# Nanobody swaps against a Burkholderiaceae type VI secretion protein

Target, a type VI secretion protein from Burkholderiaceae: MEVALMRTFVAGVALFVLSQAVAAAHSASMVEQQALLKRWALSRCLGKVYADAAVKRDAEATASIYLEAGIVPADAYSAVDQLATDYANRHYTGSIDSSFGTKKCIDLFDGKPLDHLTKRLVNPPRLRR

Starting nanobody, numbered sequentially like the target: QVQLVESGGGLVQAGGSLRLSCAASGSTSGILTSGWYRQAPGKQRELVATILIDGFPIYADSVKGRFTISRDNAKNTVYLQMNSLKPEDTAVYYCRHTQYIGGRFVFYWGQGTQVTVSS

In silico complex, binder last:
Amino acid sequence: MEVALMRTFVAGVALFVLSQAVAAAHSASMVEQQALLKRWALSRCLGKVYADAAVKRDAEATASIYLEAGIVPADAYSAVDQLATDYANRHYTGSIDSSFGTKKCIDLFDGKPLDHLTKRLVNPPRLRR
Amino acid sequence: QVQLVESGGGLVQAGGSLRLSCAASGSTSGILTSGWYRQAPGKQRELVATILIDGFPIYADSVKGRFTISRDNAKNTVYLQMNSLKPEDTAVYYCRHTQYIGGRFVFYWGQGTQVTVSS
């Protein structure tokens, strides 16, 4: 009687702990995938704003590393690339003689538009329609 | 449109070697990267190795020093040499090409080839 009660209690606790571990691992994976996609966007933007071929190649190689580590569909990269292109094409002005290419890409990376877009793209299909 | 065909999978003893091939046909312009992914039962698909357009290879930590990716551009074929195979390398191995053309990204996947490493 006592051994059977202990086995049932231990089995119930083990199942609950396993389900919590799976949920936590899933959430961590989504956070990691969003971070990869944001770093990819930054790297793509940097490759668009510089003219020097060696600098562009380094940025594109960096972008490829983040792309290959991701599990999102190709359409996600197309959507994010459009946003990165929009930022890269902005015109910044000031008293300094610069196109501010790096600043544009930092603004992309830190911006709410990219954060919201990438958060949506790494989630499973929406239940709300 | 790109079609990918993997070959070279099979059953091998631990410590053995296999060489996977991924032959591409169709419109292969605009390919940025070519690589290998694997998926074991109950696990997410993971990157194994990829080769960039300039020939630079990238490896997962779990395969560094054991696996070598290479490309033969004349044959439109990407190879994965797998040495010192372990039971944990058992998975379906998929070839992927990433195309960027006309402002869009497209992934092309092979059908997969089974690799089974017995102890």

All structures and effects below were computed, and none was confirmed by experiment.

## Asp54Ser, Tyr100Phe, Phe105Tyr and Phe107His

Together, Asp54Ser, Tyr100Phe, Phe105Tyr and Phe107His were predicted to destabilize the complex severely, leaving no reliable pose. In the parent, CDR3's Phe105 lay against target Trp40, Leu67, Tyr77 and Asp81, and Phe107 against Leu67, Pro73, Ala74 and Tyr77. More polar rings may have suited this largely hydrophobic patch poorly. The other swaps replaced marginal contacts.

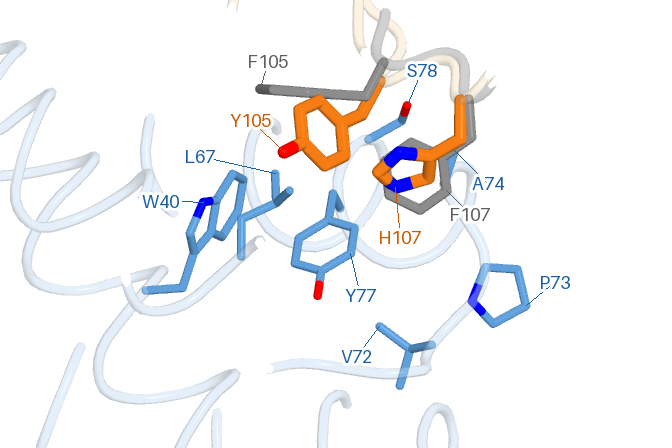
Phe105Tyr and Phe107His overlaid on the parent's pose near target Trp40, Leu67 and Tyr77, with old side chains gray, new ones orange and target residues blue. Here and below, any dashes link polar atoms that lie close in one sampled model; only those that persist from model to model count as bonds in the text.

## Thr50Leu, Thr98Val, Tyr100Lys and Phe107Tyr

With Thr50Leu, Thr98Val, Tyr100Lys and Phe107Tyr, predicted affinity fell sharply, and the mutant could not be placed confidently. The binder lost hydroxyls at positions 50 and 98, beside target Glu68 and Leu67 respectively, and gained one on the hydrophobic patch at 107. No single cause could be separated out.

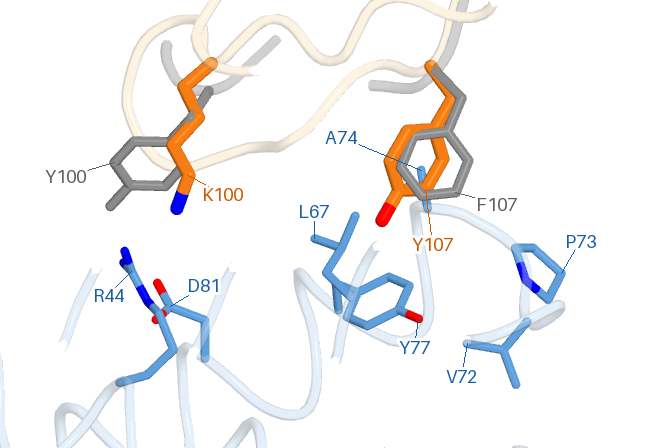
Phe107Tyr and Tyr100Lys on the parent's pose, with target Arg44, Leu67, Tyr77 and Asp81.

## Ile58Trp, Phe105His and Phe107Ile

The predicted effect of Ile58Trp, Phe105His and Phe107Ile was strongly negative, with no dependable pose. Both CDR3 phenyl rings were replaced, and a bulky indole was introduced where CDR2's Ile58 had met target Ile65. Lost packing or crowding could have been responsible.

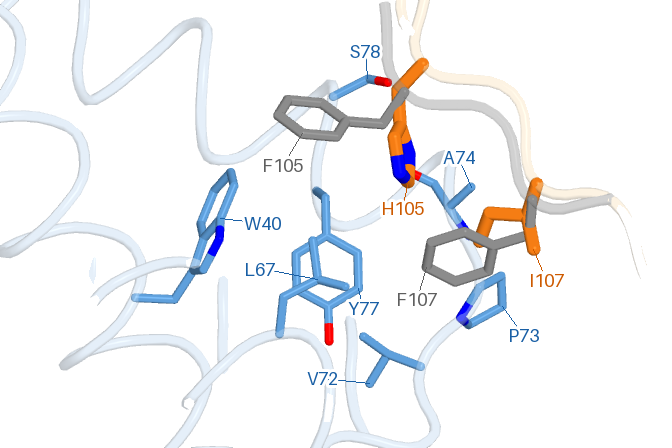
Phe105His and Phe107Ile on the parent's pose, near target Trp40, Leu67 and Tyr77.

## Leu52Tyr, Ile58Leu and Tyr100Phe

Under Leu52Tyr, Ile58Leu and Tyr100Phe, the modelled interface deteriorated greatly. Binder Tyr52 kept the leucine's contact with target Ser64 but not Ala61, and Leu58 only grazed target Ile65. Position 100 stayed peripheral, so a looser CDR2 fit against the helix was the likelier explanation.

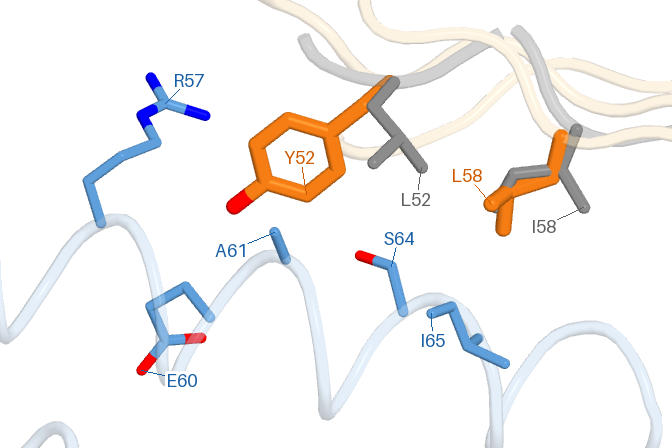
Leu52Tyr and Ile58Leu beside target Ala61, Ser64 and Ile65.

## Thr50Tyr

Thr50Tyr was predicted to strengthen binding, and this mutant became the parent. The CDR2 threonine had simply rested against target Glu68. Tyrosine kept that contact, packed against Ser64, and hydrogen-bonded to Ser64's side chain and the backbone of Ser64 and Ile65. Its longer reach apparently outweighed packing lost by binder Thr33, Leu52 and Ile58.

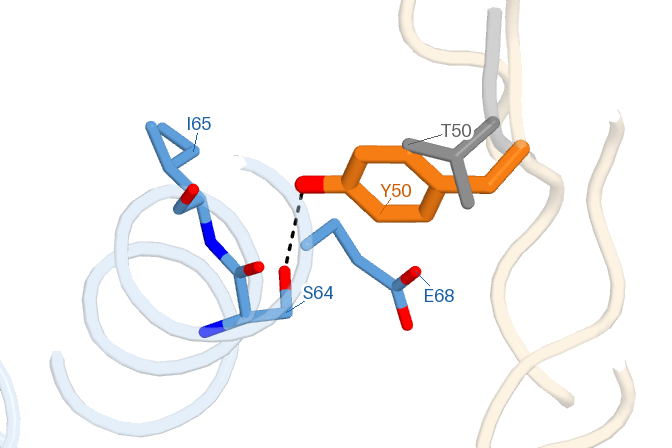
Thr50Tyr with target Ser64, Ile65 and Glu68.

## Thr33Gly, Tyr50Ser and Val106Lys

Combining Thr33Gly, Tyr50Ser and Val106Lys raised predicted affinity, and all were carried forward. CDR1's position 33 gave up its hydrogen bond to target Glu68, while Ser50 formed one in place of the tyrosine's bonds. Position 106 still only brushed target Ala74.

The pose shifted, bringing framework Gln44 against target Ile71, framework Leu47 against Ala69, and CDR2's Leu52 back against Ser64. Smaller side chains may have allowed this reseating, though no swap was isolated.

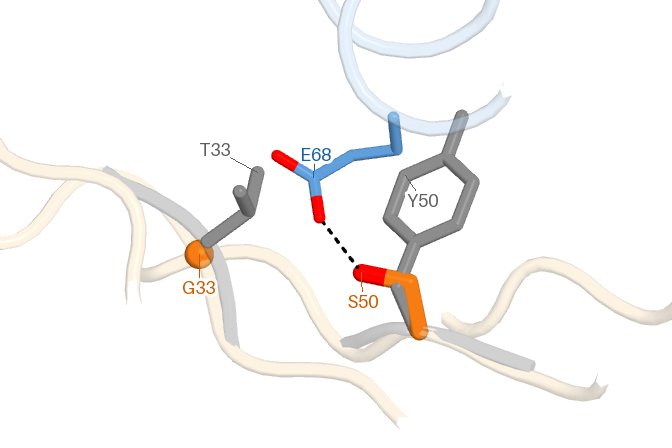
Tyr50Ser and Thr33Gly around target Glu68, with the parent overlaid on the new pose.

## Arg96Lys, Thr98Trp and Phe105Tyr

Arg96Lys, Thr98Trp and Phe105Tyr were predicted to weaken binding substantially. CDR3's Arg96 had hydrogen-bonded to the backbone of target Leu67 and Gly70, at the helix end, whereas the shorter lysine hardly reached Leu67. Binder Trp98 added packing against Ser64 and Glu68, and Tyr105 traded contact with Asp81 for a hydrogen bond to target Arg44. These gains may not have covered the loss of the guanidinium's bonds.

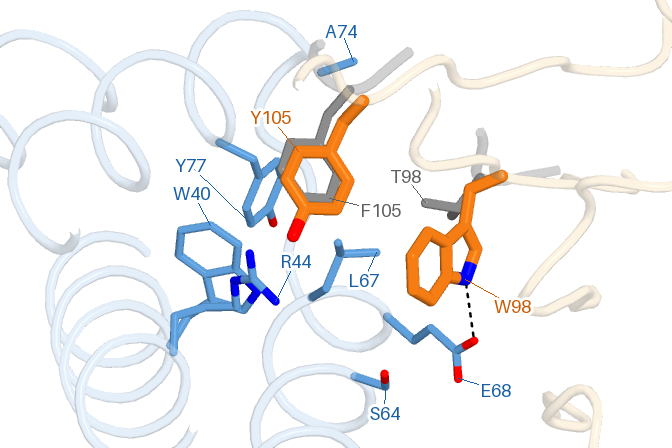
Phe105Tyr and Thr98Trp among target Trp40, Arg44, Leu67, Glu68 and Tyr77.

## Thr28Ile, Ile53Ser, Thr98Ser and Tyr100Gly

With Thr28Ile, Ile53Ser, Thr98Ser and Tyr100Gly, the modelled interface improved, giving a new parent. Binder Ser98 retained the hydrogen bond to target Glu68 but stopped packing against Leu67, and Phe107 lost contact with target Pro73. Position 100 shed its faint contacts with Arg44 and Asp81, while 28 and 53 had no lasting contact before or after. The contacts did not explain the gain.

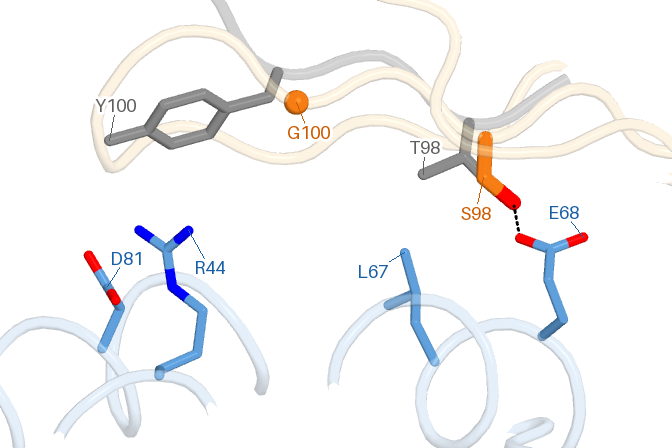
Thr98Ser and Tyr100Gly with target Arg44, Leu67, Glu68 and Asp81.

## Lys106Gln

Lys106Gln left predicted affinity essentially unchanged, and the parent was kept. Both side chains merely skimmed target Ala74, suggesting that charge at this CDR3 position mattered little.

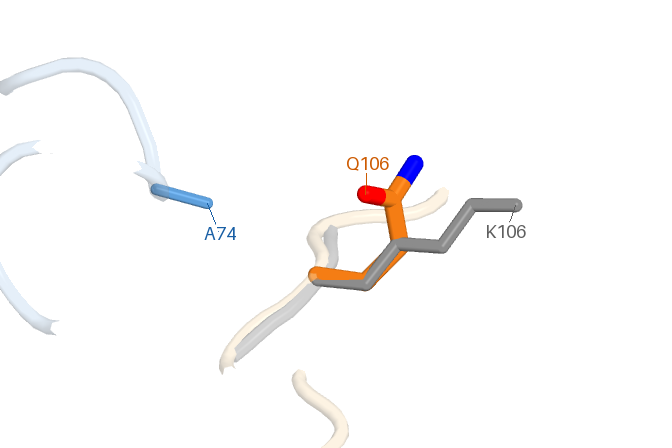
Lys106Gln beside target Ala74.

## Gly35His

Gly35His alone was predicted to destabilize the complex drastically, and no trustworthy pose emerged. The binder's glycine had sat just within reach of target Glu68. An imidazole probably crowded the space that the glutamate occupied.

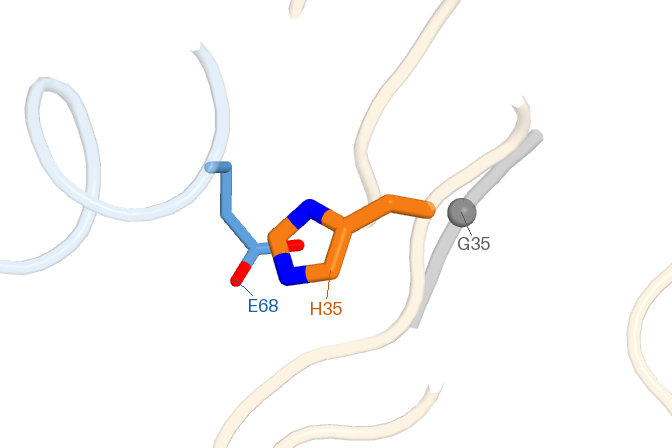
Gly35His on the parent's pose, next to target Glu68.

## Gly33Ser

For Gly33Ser, the predicted effect was negative. Serine turned a faint contact with target Glu68 into a hydrogen bond, but binder Tyr37 lost its packing against Glu68, Leu47 its packing against Ala69, and Arg96 its bond to the Leu67 backbone. The added bond seemed to cost a better overall fit.

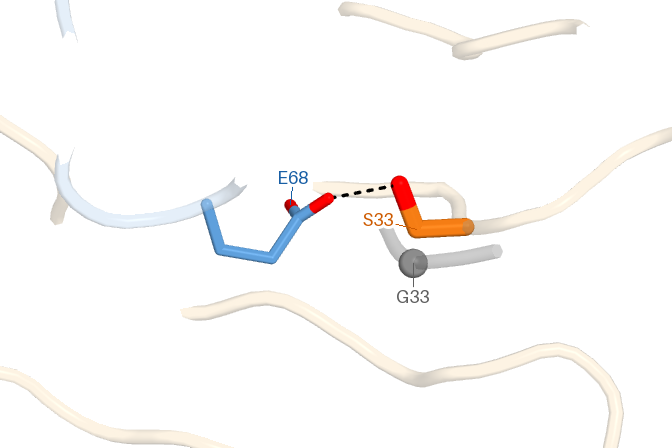
Gly33Ser beside target Glu68.

## Leu52Arg

Leu52Arg caused a steep fall in predicted affinity. The leucine had rested against target Ser64. Arginine instead lay against Leu67, Gly70 and Tyr77, hydrogen-bonding to Tyr77 and the backbone of Gly70 and Val72. Meanwhile, framework Tyr37 lost its side-chain bond and packing with Glu68, and Gln44 left Ile71. The new contacts apparently came with a poorer placement of the binder.

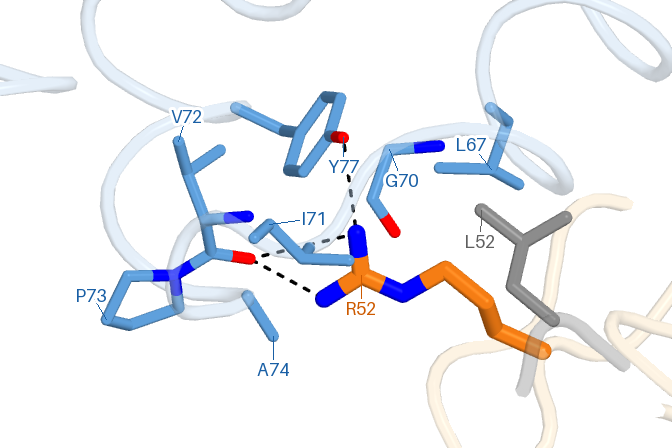
Leu52Arg near target Leu67, Gly70, Val72 and Tyr77, with the parent overlaid on the new pose.

## Ser34Pro, Phe105Lys and Lys106Phe

Ser34Pro, Phe105Lys and Lys106Phe were predicted to weaken binding greatly, yielding no credible pose. Lysine replaced the ring that had covered target Trp40, Tyr77, Ser78 and Asp81, and a phenylalanine at peripheral position 106 was unlikely to substitute. Proline may also have distorted CDR1 near target Glu68.

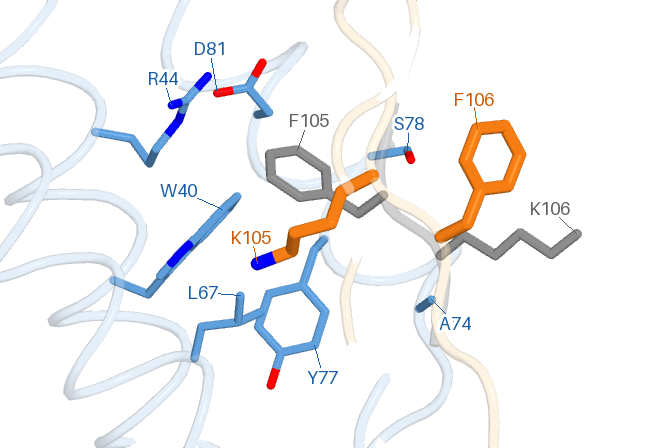
Phe105Lys and Lys106Phe on the parent's pose, near target Trp40, Ala74, Tyr77 and Asp81.

## Ser34Thr, Ser50Asp, Ser98Tyr and Arg104Ile

After Ser34Thr, Ser50Asp, Ser98Tyr and Arg104Ile, the modelled interface deteriorated badly, and the pose was uncertain. Binder Ser50 and Ser98 had both hydrogen-bonded to target Glu68. Aspartate could have repelled that carboxylate and tyrosine could have crowded it, while positions 34 and 104 had made only slight contact.

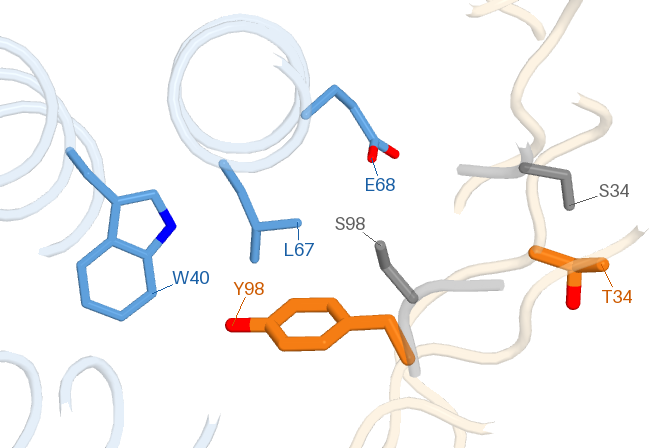
Ser98Tyr and Ser34Thr with target Trp40, Leu67 and Glu68.

## Arg96Phe, Gly103Ser and Arg104Trp

The mutant carrying Arg96Phe, Gly103Ser and Arg104Trp had a strongly negative predicted effect and no settled pose. Phenylalanine could supply neither Arg96's salt bridge to target Glu68 nor its bonds to the Leu67 and Gly70 backbone. This was the likeliest cause, since binder positions 103 and 104 had only skirted the target near Ser78.

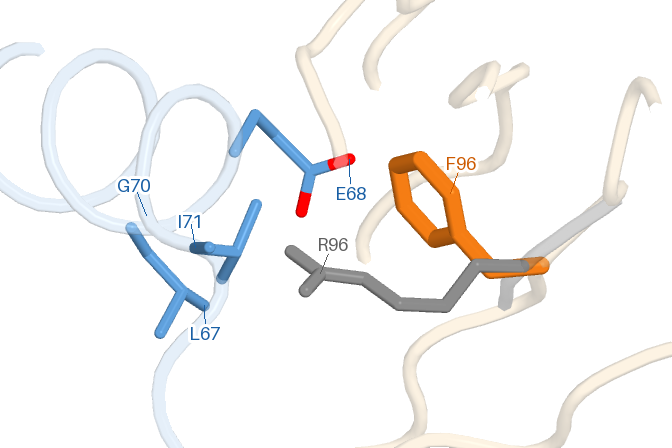
Arg96Phe on the parent's pose, with target Leu67, Glu68 and Gly70.

## Gly33Lys, Ser34His, Ser50Tyr and Ile58Leu

With Gly33Lys, Ser34His, Ser50Tyr and Ile58Leu, predicted affinity dropped far below the parent's, and no convincing pose was found. Binder positions 33, 34 and 50 all grew larger around target Glu68, and the isoleucine against Ile65 and Glu68 changed shape. Tyr50 had helped earlier, so combined crowding in the shifted pose was more plausible than a general intolerance of tyrosine.

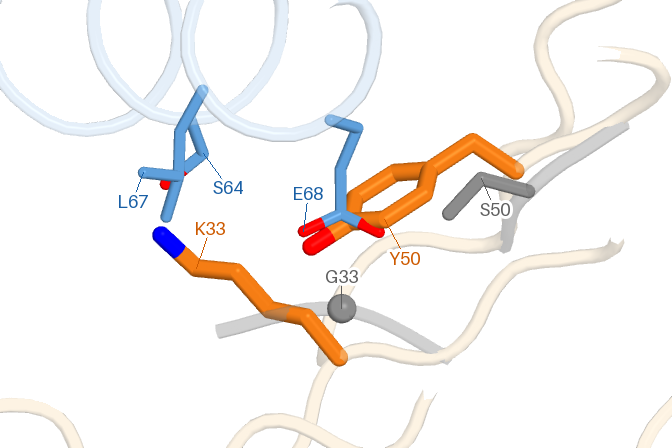
Gly33Lys and Ser50Tyr on the parent's pose, near target Ser64, Leu67 and Glu68.

## What this target wants from a binder

The best design carried Thr28Ile, Thr33Gly, Thr50Ser, Ile53Ser, Thr98Ser, Tyr100Gly and Val106Lys. Its modelled interface was confident and greatly improved over the start.

Final sequence: QVQLVESGGGLVQAGGSLRLSCAASGSISGILGSGWYRQAPGKQRELVASILSDGFPIYADSVKGRFTISRDNAKNTVYLQMNSLKPEDTAVYYCRHSQGIGGRFKFYWGQGTQVTVSS

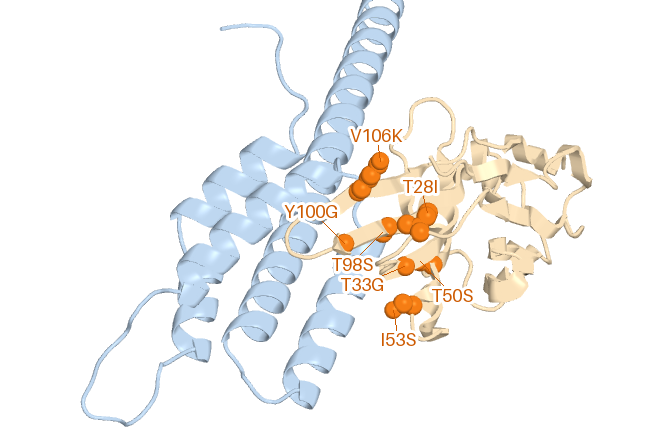
The final complex, with the target pale blue, the binder pale orange and side chains differing from the start as orange spheres.

The predictions favored a roomy polar site around target Glu68. Binder Tyr37, Ser50 and Ser98 supplied hydrogen bonds, and Arg96 formed a salt bridge while bonding to the nearby backbone. Glycines at 33 and 35 appeared to leave the necessary space.

They also favored nonpolar packing around that site: binder Phe105 against target Trp40 and Tyr77, Phe107 against Leu67, Ala74 and Tyr77, and aliphatic Leu32, Leu47, Leu52 and Ile58 along the Ser64–Ala69 helix. Framework Gln44 added a hydrogen bond to target Ser29 and contact with Ile71. Position 106 tolerated lysine or glutamine.

The clearest swaps to avoid were serine at 33, histidine at 35 and arginine at 52. Replacing Arg96, Phe105 or Phe107, or placing an acid beside Glu68, also fared poorly, though only ever alongside other swaps. A new hydrogen bond was not enough to raise predicted affinity when the binder lost its fit around Glu68.